The starting design was an 86-residue minibinder that laid its first and third helices against a helical face of the bacterial small ribosomal subunit protein bS20.

Target: MAHHKSAIKRIRTSEAARLRNRNNRSRMKTALKKWRDLIEEGKLEEAKLAFPKLMSHIMSLPAKGTLKKQTASRKISRLAVELQKAFASAQSQPTA

Starting design: DFDLYRIFIEEQERSFNEAKEVAEASGSKEAQKLINEVEEAFSELRSAVEEAAAAGDEDDDDDNLHKMMIALFEKLIALNEVIASQ

Predicted starting complex, target first:
Amino acid sequence: MAHHKSAIKRIRTSEAARLRNRNNRSRMKTALKKWRDLIEEGKLEEAKLAFPKLMSHIMSLPAKGTLKKQTASRKISRLAVELQKAFASAQSQPTA
Amino acid sequence: DFDLYRIFIEEQERSFNEAKEVAEASGSKEAQKLINEVEEAFSELRSAVEEAAAAGDEDDDDDNLHKMMIALFEKLIALNEVIASQ
């Protein structure tokens, strides 16, 4: 086995990429939950103001290999619709 | 490629048609102005996507298309907010 060093290097590089992508997915899921919690708490204006940054975050993931482009687009689209429906159902009432 | 933007546009258009139906039933002129603004935003985004696709430039500025997606989103929020305030 003349090339065991190359195989070891390739294994470690693959593990680093897998760990990075797992981390990126976890961060995305945390950001998604935090944003949806805003909607559930009736903080719709805060969710609206936070959406552009959330969208940019999700759109950056396909280039990193964390998500496919179609998956990212579907997530962004569904989140936008969720907030639109929340605003349509809101009666501008304070929570309490 | 451009499926990202087409999927976004299709999903938003379906949501818009629902909101538009409610807004038109209300008779609100404020809502009608927002309907017109949303339709313009759809037209602008669709045109920009078509121009980028025709140019074949994969290095086209995604920031521009991204900003147009945000603009469309914000106008749709404003429309739904007006509907809720009726």
């Amino acid at each position: 086995m003349a090339h065991h060093k190359s195989a070891i290097k390739r294994i470690r590089t693959s593990e680093a990429a897998r760990l990075r992508n797992r981390n990126n997915r976890s961060r995305m899921k945390t950001a998604l939950k935090k944003w949806r919690d805003l909607i559930e708490e009736g903080k719709l204006e805060e969710a609206k103001l936070a959406f552009p940054k959330l969208m940019s975050h999700i759109m950056s993931l396909p280039a990193k290999g964390t998500l496919k482009k179609q998956t990212a687009s579907r997530k962004i689209s569904r989140l936008a619709v969720e907030l639109q429906k929340a605003f349509a159902s809101a009666q501008s009432q304070p929570t309490a | 490629d451009f499926d990202l933007y087409r999927i976004f546009i299709e999903e938003q258009e379906r949501s818009f048609n629902e909101a538009k139906e409610v807004a038109e039933a209300s008779g609100s002129k404020e809502a009608q102005k927002l309907i017109n603004e949303v339709e313009e935003a759809f037209s602008e985004l669709r045109s920009a996507v078509e121009e980028a696709a025709a140019a074949g430039d994969e290095d086209d500025d995604d920031d521009n298309l991204h900003k147009m997606m945000i603009a469309l989103f914000e106008k749709l929020i404003a429309l739904n907010e007006v509907i809720a305030s009726q």

The binder's first helix ran along the target's Gln70, Ser73, Ser77 and Val81, while its third covered a largely nonpolar surface including Phe51, Met55, Leu83 and Phe87. All structures here were computed, and effects on binding were inferred from those models rather than measured.

The first round made the binder replacements Y5P and F73V. Tyr5 had grazed the target's Met59, and Phe73 had rested against its Lys48, Phe51, Ala80 and Leu83. Predicted binding was essentially unchanged. Pro5 made no steady contact, and Val73 kept only Phe51 and Ala80. A new salt bridge from the binder's Asp60 to the target's Lys69 may have offset the losses.

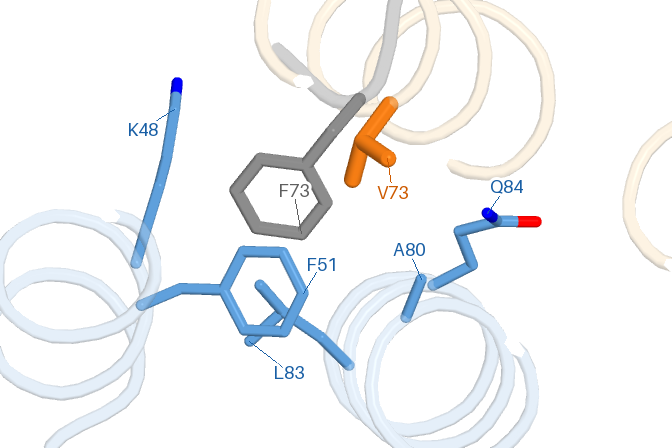
F73V near the target's Lys48, Phe51, Ala80 and Leu83, with the old side chain gray, the new one orange and target residues blue. Only one of the repeated predictions is pictured each time, with dashes for its possible hydrogen bonds; only those that persist from model to model count as bonds in the text.

Round two paired F73I, at that same site, with I77T, where isoleucine had touched the target's Lys48, Leu83, Gln84 and Phe87. The modelled interface deteriorated sharply. Ile73 retained only the target's Phe51 and Ala80, and Thr77 lost its Gln84 contact. Shrinking both neighbours perhaps left this nonpolar patch underfilled.

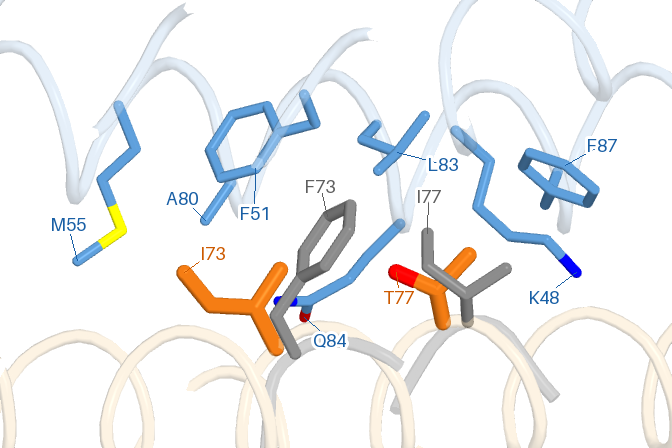
F73I and I77T beside the target's Phe51, Ala80, Leu83 and Phe87.

Next came L76Y and N80G. Both original residues had leaned on the target's Gln84, and Asn80 also on its Ala88. The variant was predicted to bind far more weakly and could not be placed reliably. Tyrosine may have crowded the site, or glycine loosened the helix.

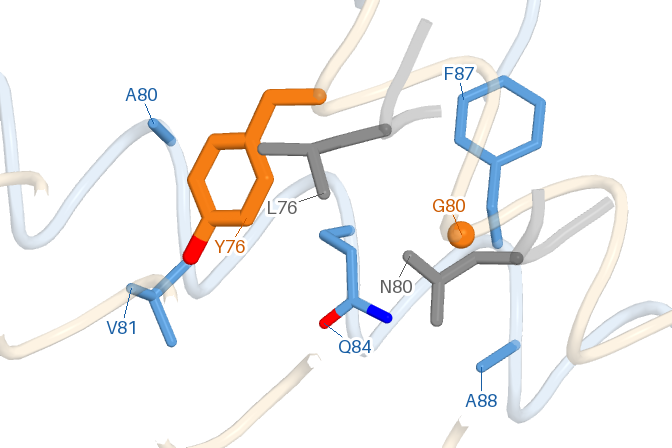
L76Y and N80G near the target's Gln84 and Ala88.

Round four combined I7T with N80T. Ile7 had lain against the target's Gln70 and Ser73, and Asn80 against its Gln84 and Ala88. Predicted binding fell steeply, leaving no trustworthy arrangement to inspect. Threonine offers less nonpolar surface than isoleucine and suits helices poorly, which might have mattered.

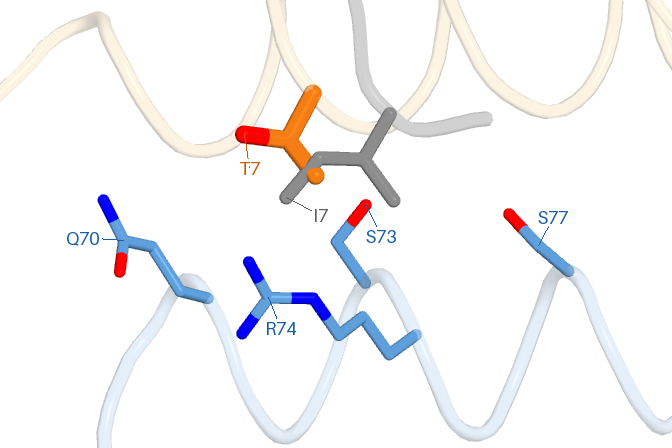
I7T with the target's Gln70, Ser73 and Arg74.

Y5Q and F8M followed, replacing the light touch on the target's Met59 and a ring lying on its Ile76 and Ser77. The modelled interface became much poorer, and its geometry uncertain. Flexible methionine may have been an inadequate substitute for a flat ring, although its effect was not isolated.

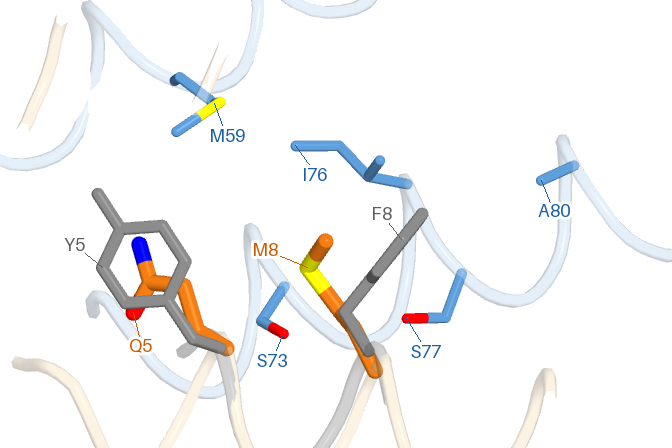
Y5Q and F8M, overlaid on the earlier design's pose, near the target's Met59, Ile76 and Ser77.

In round six, the replacements were D1Y and L76V. Asp1 had brushed the target's Lys69, and Leu76 had met its Gln84. Much weaker binding was predicted, with no dependable placement. Losing a negative charge near lysine and shortening the leucine were both plausible causes.

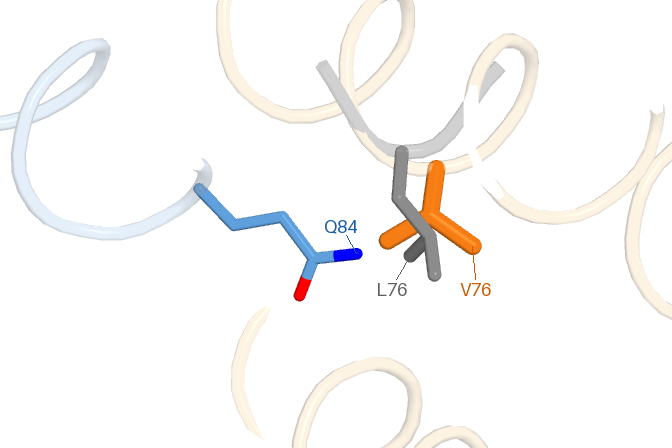
L76V beside the target's Gln84.

Round seven brought I7A and M69F. Ile7 had contacted the target's Gln70 and Ser73, while Met69 had spanned its Met55 and Met59. The modelled interface deteriorated badly, and no convincing complex emerged. Alanine could have left a gap, while rigid phenylalanine might have fitted poorly between the methionines.

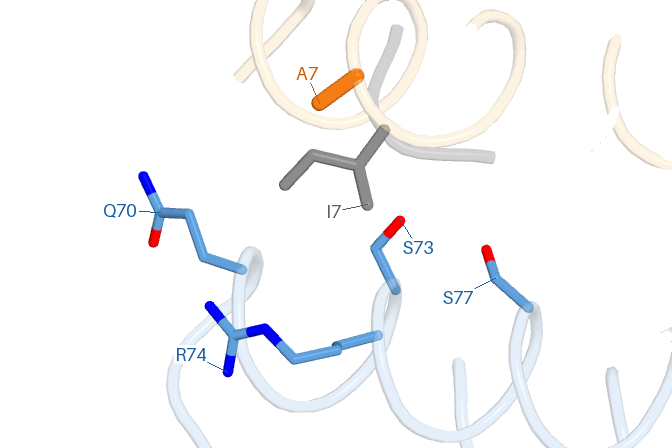
I7A, superimposed on the earlier pose, with the target's Gln70 and Ser73.

L4V and F8E were tried next. Leu4 had touched the target's Met59 and Ser73, with a backbone hydrogen bond to the latter, and Phe8 had covered its Ile76 and Ser77. This design was predicted to bind much more weakly, in an unresolved position. A charge against the target's nonpolar Ile76 was probably costly, and valine shortened the neighbouring side chain too.

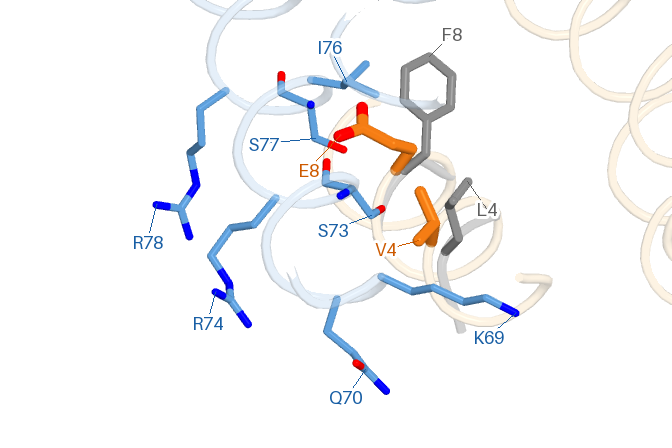
L4V and F8E, placed on the earlier pose, near the target's Ser73, Ile76 and Ser77.

Round nine introduced H66R and M69P. Both old residues had touched the target's Met59, and Met69 also its Met55. The modelled interface suffered greatly, with no credible binding arrangement. Proline lacks the backbone hydrogen needed within a helix, making it a likely contributor.

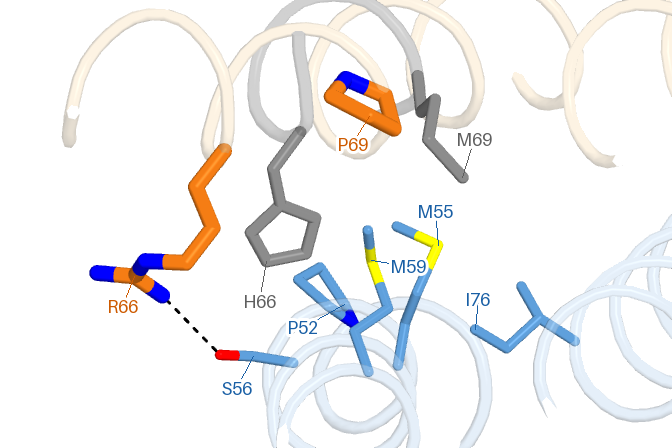
H66R and M69P facing the target's Met55 and Met59.

Round ten tested L4M and A84G. Leu4 had sat against the target's Met59 and Ser73, and Ala84 against its Ala88. The variant was predicted to bind more tightly and became the best design so far, carrying both replacements forward. Met4 preserved leucine's contacts, including the backbone hydrogen bond, while Gly84 only skimmed the target's Phe87, Ala88 and Gln91. These contacts did not clearly explain the gain.

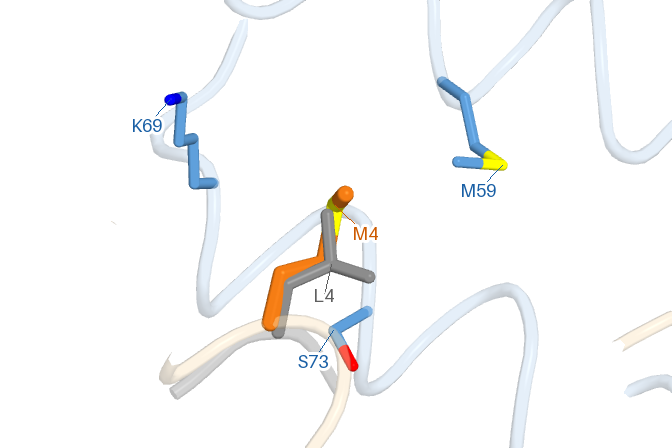
L4M among the target's Met59, Lys69 and Ser73.

On that background came E11Y and I77Y. Glu11 had rested on the target's Ser77, and Ile77 among its Lys48, Leu83, Gln84 and Phe87. Predicted binding dropped drastically, and the binder's position became unclear. The added rings may have been too bulky, and Tyr11 also removed an acid near the target's Arg78.

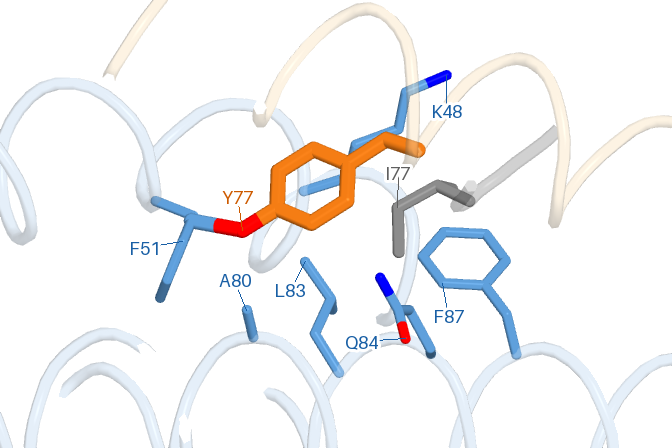
I77Y amid the target's Lys48, Leu83, Gln84 and Phe87.

Round twelve made H66K and the reversal G84A. His66 now touched the target's Met55, Ser56 and Met59, hydrogen-bonding to Ser56, while Gly84 had only faint contacts. The modelled interface deteriorated. Lys66 kept both methionines but lost the serine. Ala84 regained the target's Ala88, yet the binder's Asn80 lost its packing, so the helix end may have sat less well.

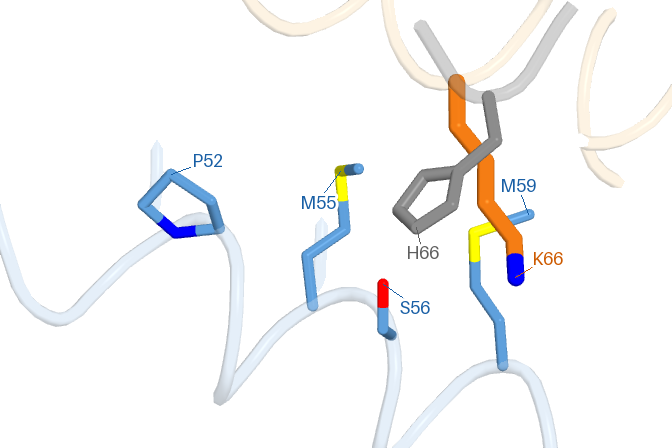
H66K beside the target's Met55, Ser56 and Met59.

Q12L and H66R came next. Gln12 had hydrogen-bonded to the target's Gln84 and Ser77 backbone, and His66 to its Ser56. Far weaker binding was predicted, without a reliable model of the contacts. Leucine's side chain cannot form hydrogen bonds, a likely cost, though arginine could have contributed.

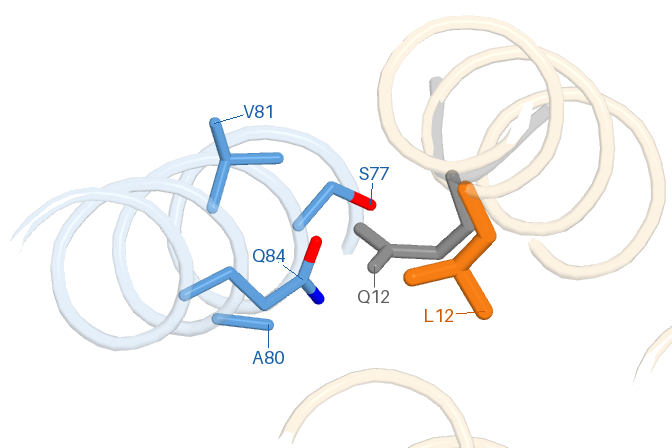
Q12L, overlaid on the earlier pose, near the target's Ser77 and Gln84.

Round fourteen joined D1E to M69I. Asp1 had by now formed a salt bridge with the target's Lys69, and Met69 had lain across its Met55 and Met59. The modelled interface worsened greatly. The binder shifted, Glu1 found no steady partner, and Ile69 met the target's Pro52 and Met55. Backbone hydrogen bonds to the target's Ser73 disappeared, suggesting that the first helix had lost its seating.

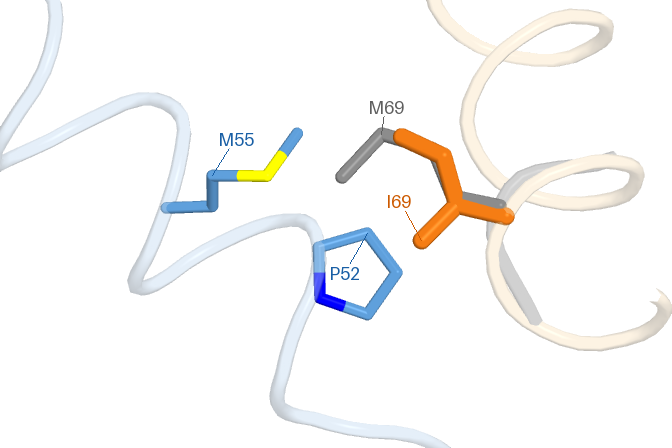
M69I with the target's Pro52 and Met55, the old binder laid onto the new pose.

Round fifteen involved I7V and E81D. Ile7 had reached the target's Gln70, Ser73 and Arg74, while Glu81 had touched its Phe87, close to the like-charged Glu45. Despite these conservative replacements, predicted binding weakened severely. Asp81 kept the same neighbours, but Val7 retained only the target's Ser73, which suggested that length mattered at position 7.

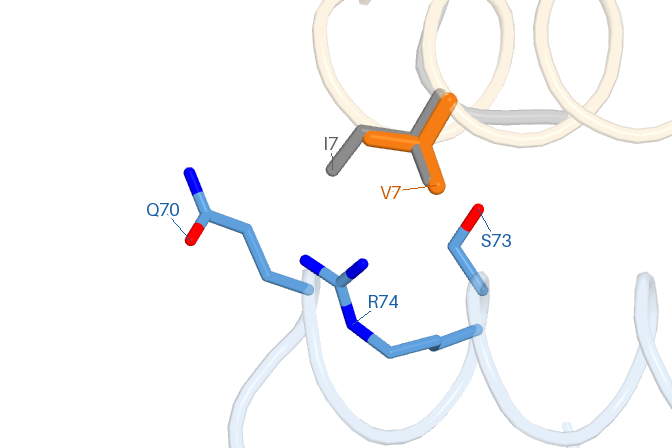
I7V alongside the target's Gln70, Ser73 and Arg74.

D1L and M4S then replaced the salt-bridge partner of the target's Lys69 and the side chain against its Met59 and Ser73. The design was predicted to bind more weakly. Leu1 merely leaned on the lysine, and Ser4 kept the backbone hydrogen bond but packed against the target's Gln70 instead. Lost charge pairing and reduced cover of the target's Met59 probably counted against it.

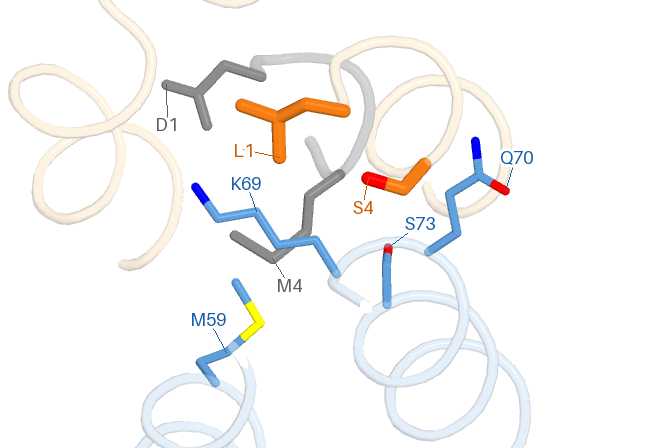
D1L and M4S near the target's Met59, Lys69, Gln70 and Ser73.

Round seventeen paired L76R with I77M. Both old residues had contacted the target's Gln84, and Ile77 also its Lys48, Leu83 and Phe87. The modelled interface deteriorated markedly, and no pose could be trusted. Two long, flexible side chains, one charged, may have disrupted the compact packing.

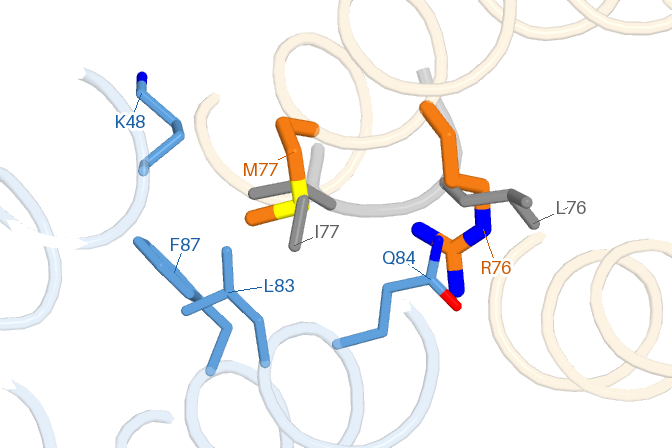
L76R and I77M by the target's Leu83, Gln84 and Phe87.

Round eighteen combined F8Y with H66K. Phe8 had covered the target's Ile76 and Ser77 and made a backbone hydrogen bond to its Ser73, while His66 had touched its Met55, Ser56 and Met59. The modelled interface improved, and both replacements were kept. Tyr8 preserved the ring's contacts, Lys66 touched only the target's Met59, and the binder's Asp60 gained a salt bridge with the target's Lys69. That bridge may have helped, but neither replacement could be credited alone, particularly as H66K had also appeared in a design predicted to bind more weakly.

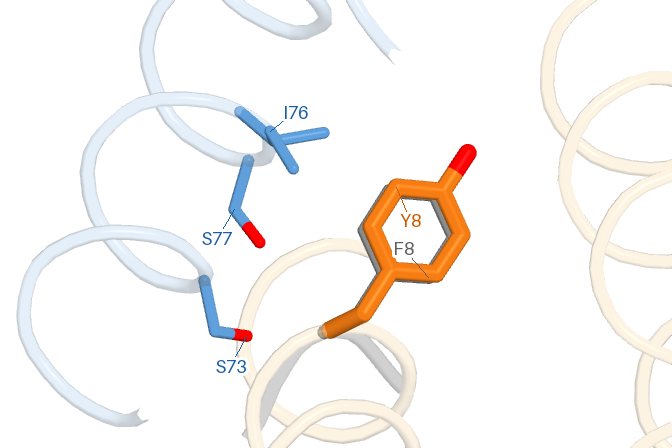
F8Y against the target's Ser73, Ile76 and Ser77.

This last design, carrying L4M, F8Y, H66K and A84G, was the best overall. It had a confidently modelled interface and was predicted to bind more tightly than the start.

Final design: DFDMYRIYIEEQERSFNEAKEVAEASGSKEAQKLINEVEEAFSELRSAVEEAAAAGDEDDDDDNLKKMMIALFEKLIALNEVIGSQ

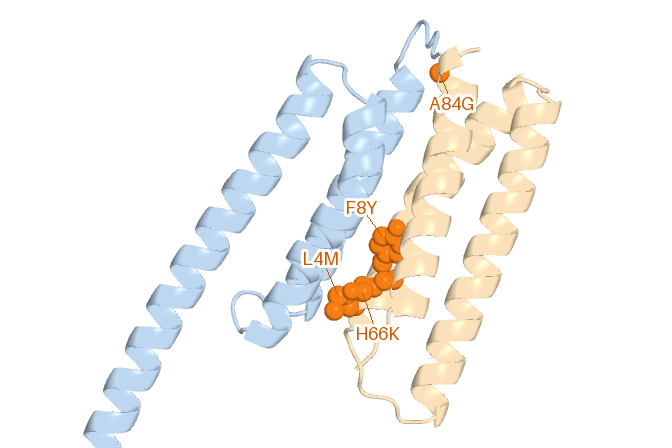
The final complex, with the target pale blue, the binder pale orange and side chains differing from the start as orange spheres.

Because replacements came in pairs, the lessons for individual positions remained tentative. On the binder's first helix, the predictions favored a long nonpolar side chain at 4 against the target's Met59, isoleucine at 7, an aromatic ring at 8 over the target's Ile76, and hydrogen-bonding glutamine at 12. Acids at binder positions 1, 11 and 60 complemented the target's Lys69 and Arg78.

On the third helix, the predictions favored keeping Met69 against the target's methionines, Leu76 and Asn80 against its Gln84, and Ile77 against its Leu83 and Phe87. Position 73 supplied nonpolar cover for the target's Phe51, with valine tolerated in one pairing. The replacements to avoid were those that shortened Ile7, removed the ring at 8, stripped the hydrogen bonds from 12, or altered the size and shape of 69, 76 or 77.